# Nanobody mutations against a DUF1330 domain-containing protein

Target, a DUF1330 domain-containing protein from Alphaproteobacteria: MAAYLVARAHLTDMAKFQHYAENVPEVMKKYGGKPIARDPEKITLEGDEQPGLVAVFEFPDRDAVVAFYNDPAYQVLKASREGAGTLHLVAVSGV

Starting nanobody, numbered sequentially along the chain: QVQLQESGGGLVQAGGSLRLSCAASGNTRSIYIIGWYRQAPGKEREFVAAINTDGITSYADSVKGRFTISRDNAKNTVYLQMNSLKPEDTAVYYCASLFGDYWGQGTQVTVSS

The predicted pose of the binder on its target:
Amino acid sequence: MAAYLVARAHLTDMAKFQHYAENVPEVMKKYGGKPIARDPEKITLEGDEQPGLVAVFEFPDRDAVVAFYNDPAYQVLKASREGAGTLHLVAVSGV
Amino acid sequence: QVQLQESGGGLVQAGGSLRLSCAASGNTRSIYIIGWYRQAPGKEREFVAAINTDGITSYADSVKGRFTISRDNAKNTVYLQMNSLKPEDTAVYYCASLFGDYWGQGTQVTVSS
Repeated sequence: MAAYLVARAHLTDMAKFQHYAENVPEVMKKYGGKPIARDPEKITLEGDEQPGLVAVFEFPDRDAVVAFYNDPAYQVLKASREGAGTLHLVAVSGV
Repeated sequence: QVQLQESGGGLVQAGGSLRLSCAASGNTRSIYIIGWYRQAPGKEREFVAAINTDGITSYADSVKGRFTISRDNAKNTVYLQMNSLKPEDTAVYYCASLFGDYWGQGTQVTVSS
């Protein structure tokens, strides 16, 4: 059963984000992760408009999302984006 | 699909100026972050500048005060104004999206002394 990493990000220092953005795809692929939606311009259908982007990545299962997040290579990349902005990451199972 | 196309490169004397353009086509949606990168012969590609859809900008230390990035969302075009050019600014300049999903083919900038 597929699972999803849902990311919301508002970036205020793009220079600090570049290394992370360039290298995360390679780590994500190790766990079968791939982008399935990352519309940088979103449409607010209800509620207050929120700045930034939303991205959704599909993984084979929720354990794969967690394994990706805990991979030492990912954690180094996560540290490299300190101060780049606000990021919220959640993993959810598909139905 | 989105395609990114650079233009405005060329040969210029030190102290001169150039304006690069990066036009996005294909997809009508705005890309949240577009950046400029450069690669000199024998060197790794390096970050130059980026701008998001909110107009927030970031610059590499080596170009601060000399380069200005700007964005025209109606034209899906990002500009890099390069002033006070130095020979070490000589490189192929690329525009690219935040996640590296879209890259231009590059435009050559050559700064002669």

All structures and binding effects here come from computer prediction, not laboratory measurement.

## Round 1: Y32E + I51L + N52K

Binder Y32 (CDR1) and N52 (CDR2) hydrogen-bond to the target's L11 backbone. Y32 also lies against target G52 and L53, while N52 meets target M14, which binder I51 only grazes. Is this variant a tighter or looser binder than the starting design?

Prediction: Looser. No reliable pose emerges, perhaps because charged side chains suit this largely nonpolar patch poorly.

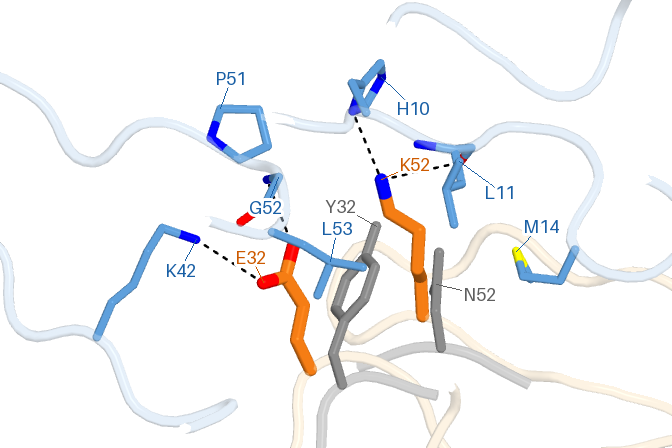
Y32E and N52K near target L11, M14 and L53, with old side chains gray, new ones orange and target residues blue. Dashes in these pictures mark polar contacts in a single prediction; the description keeps to bonds found in a majority of the models.

## Round 2: N52L + L98G

Binder N52 bonds to the target's L11 backbone, and L98 in CDR3 rests on target L11 and F17. Do these mutations affect binding at all?

Prediction: Yes, they weaken it greatly, and the binder's placement becomes uncertain. Leucine cannot make asparagine's side-chain hydrogen bond, and glycine offers no side chain for packing; either could be responsible.

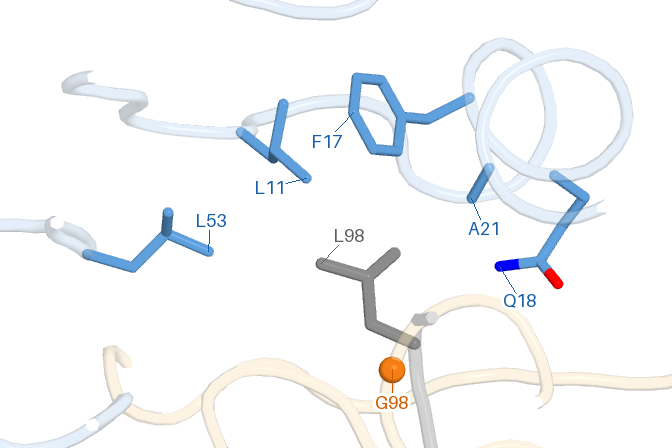
L98G, overlaid on the earlier pose, near target L11 and F17.

## Round 3: R29Q + A50Y + L98I

Binder R29 (CDR1) skims target E41, A50 (CDR2) contacts target M14, and L98 meets target L11 and F17. Does this variant bind less well than the starting design?

Prediction: No, it binds better, and becomes the working design. In a shifted pose, Q29 hydrogen-bonds to target T44 and E49 and leans on I43. Y50 keeps target M14, and I98 meets target M14, F17 and L53. Binder V2 gains target P40 and E41, while Y37 loses packing against target Q18. The broader loop contact may help, but no mutation can be credited alone.

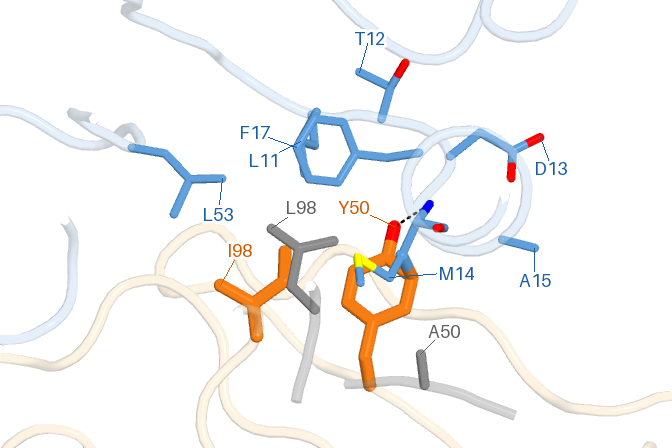
L98I and A50Y near target M14, F17 and L53.

## Round 4: Y32F + Y50W + S58P

Binder Y32 bonds to the target's L11 backbone and covers target P51 to L53. Y50 contacts target M14, and S58 (CDR2) brushes target D13 to A15. Has binding improved over the working design?

Prediction: No, it has declined sharply, with no dependable pose. The lost tyrosine hydroxyl at 32, tryptophan's bulk or proline's backbone constraint could each contribute.

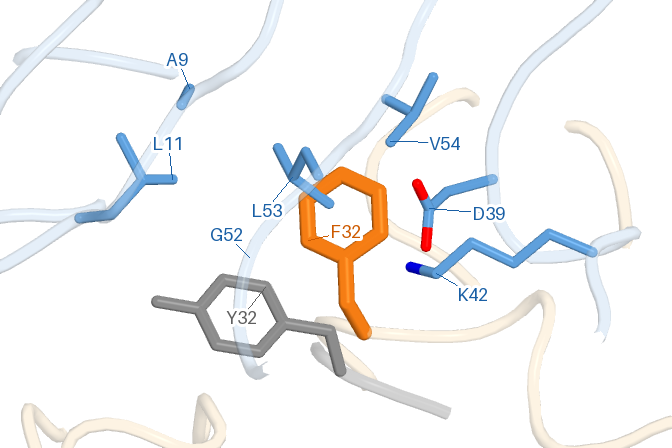
Y32F, overlaid on the earlier pose, near target L11, G52 and L53.

## Round 5: I33V

Binder I33 in CDR1 sits against target L11, M14 and L53. Does valine weaken or strengthen the association?

Prediction: It strengthens it, and V33 is carried forward. It retains only target M14, while binder Y32 now packs against target L11. The smaller side chain may let its neighbor settle closer.

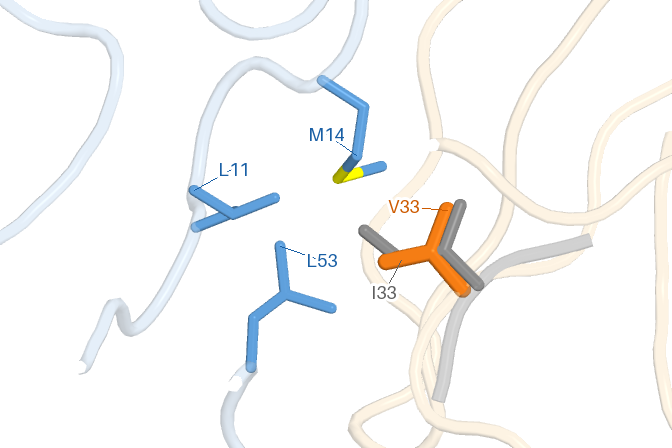
I33V near target L11, M14 and L53.

## Round 6: S58T + Y102V

Binder S58 now contacts target M14 and bonds to its backbone. Y102 (CDR3) lies against target P40 and E41, hydrogen-bonding to the latter. Is this variant tighter or looser than the working design?

Prediction: Tighter, so both mutations stay. T58 preserves the backbone bond and adds target A15, plausibly through its extra methyl group. V102 keeps only target P40, and binder S30 loses its bond to target E49. Which mutation drives the gain is unresolved.

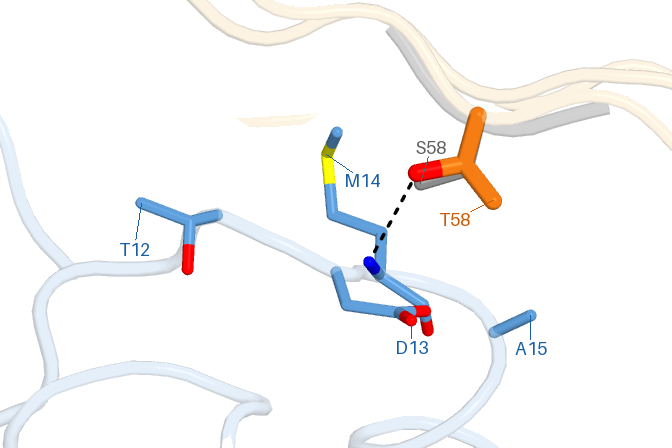
S58T near target M14 and A15.

## Round 7: I56V + T58F

Binder I56 (CDR2) rests on target T12 and M14, and T58 bonds to the target's M14 backbone. Do these mutations change binding at all?

Prediction: Yes, they weaken it severely, leaving the pose unresolved. Phenylalanine replaces a hydrogen-bonding hydroxyl with a bulky ring, and valine may fall short of isoleucine's contacts.

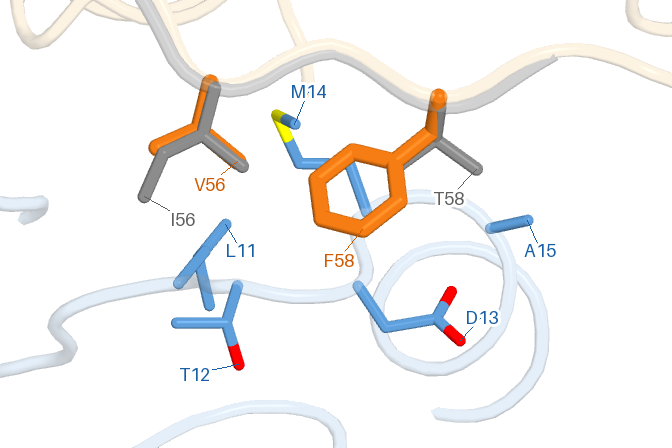
T58F and I56V, overlaid on the earlier pose, near target T12 to A15.

## Round 8: D54P + I98V

Binder D54 (CDR2) only grazes target P51, while I98 nestles against target M14, F17 and L53. Does this variant bind less well than the working design?

Prediction: Yes, much less well, and without a trustworthy pose. Valine may underfill the hydrophobic site, or proline may distort CDR2.

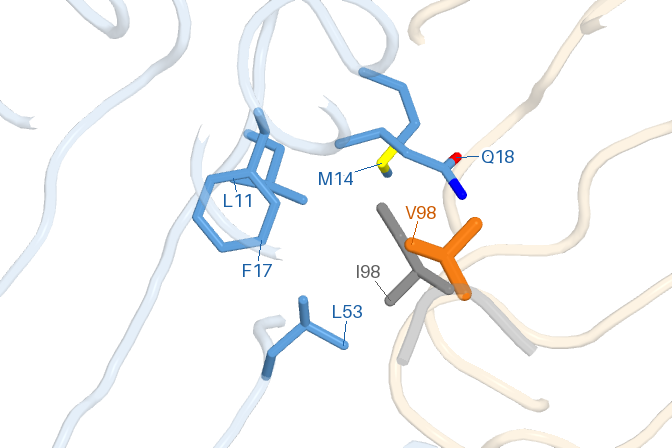
I98V near target M14, F17 and L53.

## Round 9: Y50A + I51L

Binder Y50 now spans target M14, A15 and Q18, while I51 hardly reaches target M14. Has binding improved over the working design?

Prediction: No, it has declined steeply. A50 retains only target M14, and L51 stays marginal. The pose shifts: binder Y37 gains target Q18 and Y32 gains target P40, but V2 loses target P40 and E41. Removing the ring is a plausible cause, though I51L may contribute.

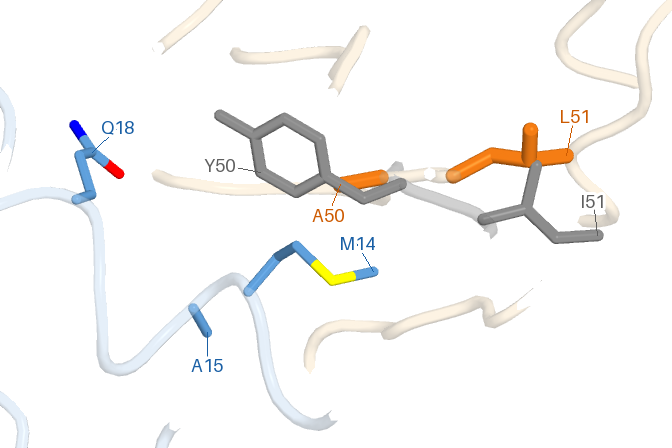
Y50A and I51L near target M14, A15 and Q18.

## Round 10: Y50I

Binder Y50 lies along the target helix at M14, A15 and Q18. Does isoleucine weaken or strengthen the association?

Prediction: It weakens it greatly, and no convincing pose remains. Hydrophobicity alone seems insufficient; tyrosine's particular shape and reach probably matter.

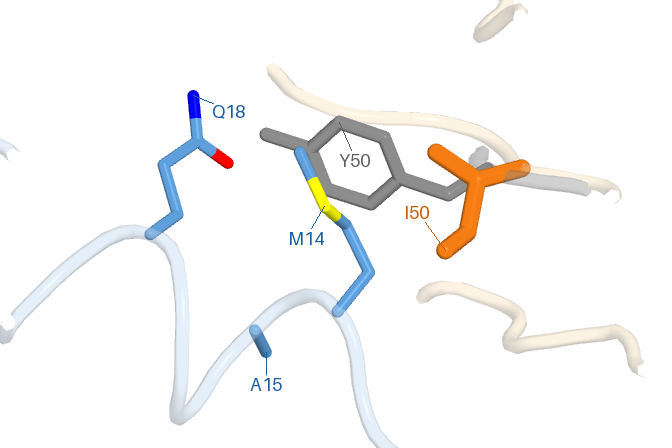
Y50I near target M14, A15 and Q18.

## Round 11: S97R

Binder S97 in CDR3 sits against target P40. Is the arginine variant tighter or looser than the working design?

Prediction: Far looser, with its placement in doubt. Although target D39 and E41 are acidic, there may be too little room here for a long, positive side chain.

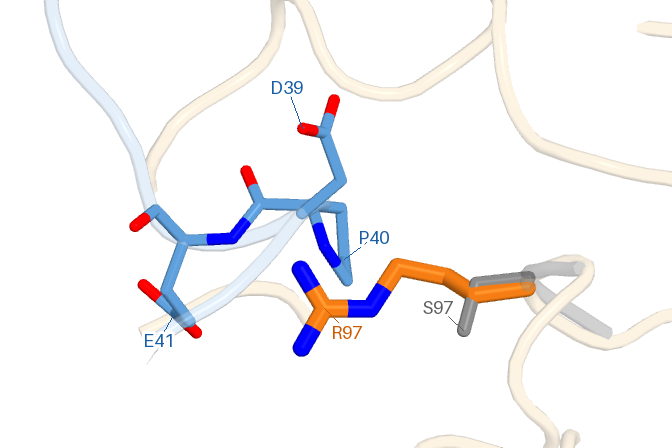
S97R, overlaid on the earlier pose, near target D39, P40 and E41.

## Round 12: I31M + I56L

Binder I31 (CDR1) contacts target P40, and I56 meets target T12 and M14. Do these mutations do anything to binding?

Prediction: Yes, they weaken it drastically, and the model cannot place the binder reliably. Both remain hydrophobic, so losing isoleucine's shape at either site may be the cause.

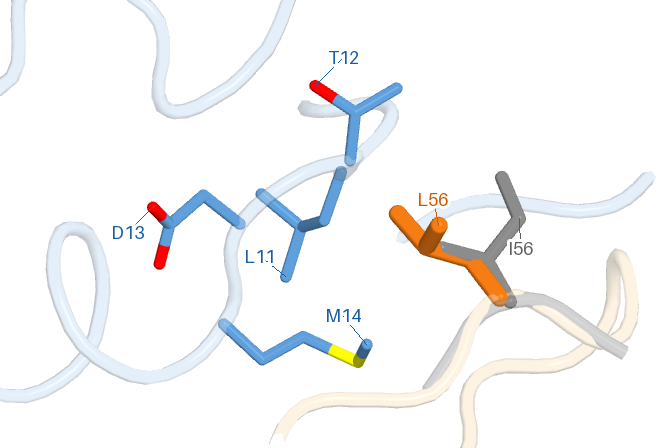
I56L, overlaid on the earlier pose, near target T12 and M14.

## Round 13: Y32L + S97G

Binder Y32 bonds to the target's L11 backbone and covers target L11 and P51 to L53; S97 touches target P40. Does this variant bind less well than the working design?

Prediction: Yes, far less well, with no settled pose. Leucine lacks tyrosine's hydroxyl, as did the earlier replacements at 32, though glycine may also loosen CDR3.

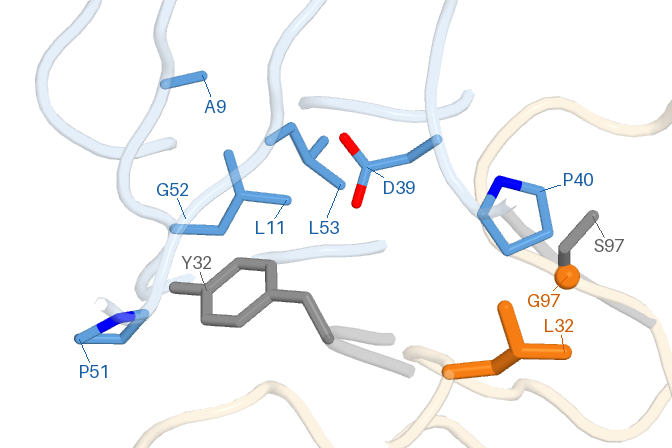
Y32L and S97G, overlaid on the earlier pose, near target L11, P40 and L53.

## Round 14: S97D + V102P

Binder S97 and V102 both rest on target P40. Has binding improved over the working design?

Prediction: No, it has fallen sharply. Neither new residue keeps a steady contact. In the shifted pose, binder Y32 and T53 meet target P40 and Y50 bonds to target Q18, while V2 loses target P40 and E41. The acidic target loop may repel aspartate, or proline may reshape CDR3.

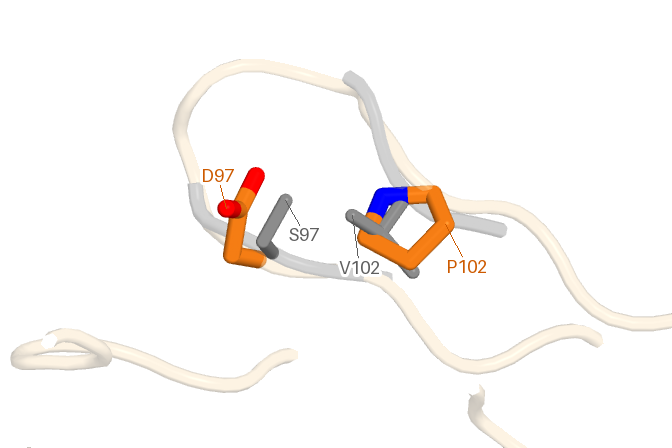
S97D and V102P, with the old binder overlaid on the new pose and no target residue near enough to draw.

## Round 15: I31M + T58R

Binder I31 touches target P40, while T58 contacts target M14 and A15 and bonds to the M14 backbone. Do these mutations weaken or strengthen the association?

Prediction: They weaken it greatly, leaving the pose uncertain. Arginine may be too long for threonine's place, but I31M also appeared in round 12 and could be responsible.

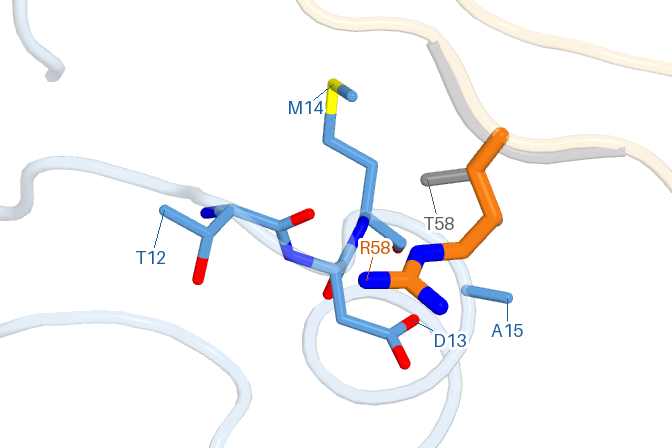
T58R, overlaid on the earlier pose, near target D13, M14 and A15.

## Round 16: I56Q

Binder I56 lies against target T12 and M14. Is the glutamine variant tighter or looser than the working design?

Prediction: Much looser. Q56 merely brushes target L11 and T12. Farther away, binder V2 loses target P40 and E41, and Q29 loses target I43. Isoleucine's fit against target M14 probably helps steady the whole pose.

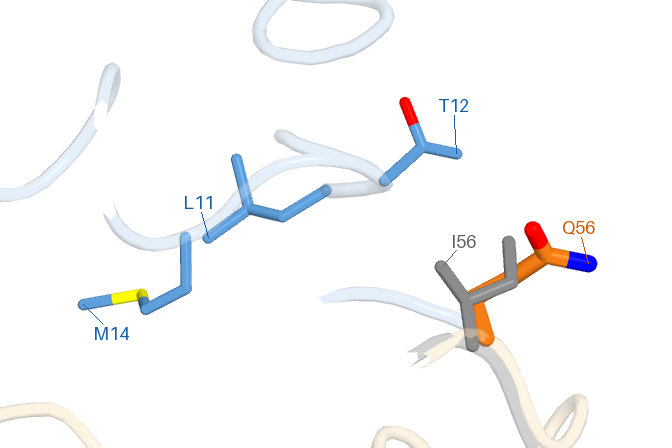
I56Q near target L11, T12 and M14.

## What this target wants from a binder

The best design, from round 6, carries R29Q + I33V + A50Y + S58T + L98I + Y102V. It has a confidently modelled interface and is predicted to bind far better than the start.

Final sequence: QVQLQESGGGLVQAGGSLRLSCAASGNTQSIYVIGWYRQAPGKEREFVAYINTDGITTYADSVKGRFTISRDNAKNTVYLQMNSLKPEDTAVYYCASIFGDVWGQGTQVTVSS

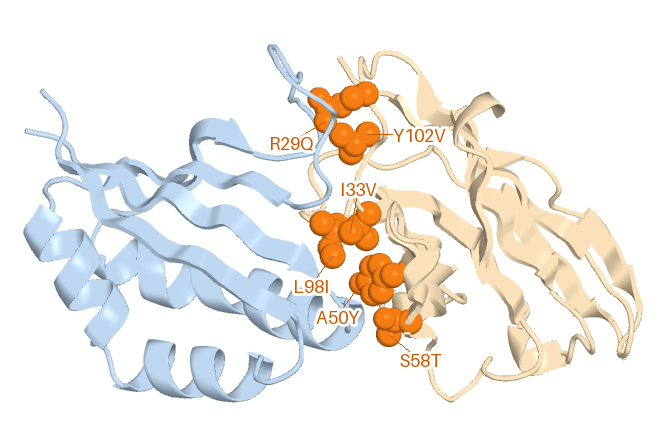
The final complex, with the target pale blue, the binder pale orange and side chains that differ from the start as orange spheres.

The predictions favor closely fitted side chains around target M14 and the neighboring L11, F17 and L53. On the binder, that means valine at 33, tyrosine at 50, and isoleucine at 56 and 98. Single mutations support the choices at 33, 50 and 56; the evidence at 98 comes from combinations.

They also favor keeping hydrogen bonds to the target backbone: binder Y32 and N52 to target L11, T58 to target M14, and Q29 to target T44. Binder V2, I31, S97 and V102 gather around target P40, with compact serine preferred at 97. Binder F99 covers target F17, R38 and L53, and D101 forms a salt bridge with target R38, though neither was varied.

The predictions argue against isoleucine at binder position 50, glutamine at 56 and arginine at 97. With less certainty, since these mutations came in combinations, they also discourage removing the hydroxyl at 32, replacing N52, enlarging 58 beyond threonine, shrinking 98, or adding proline to CDR2 or CDR3.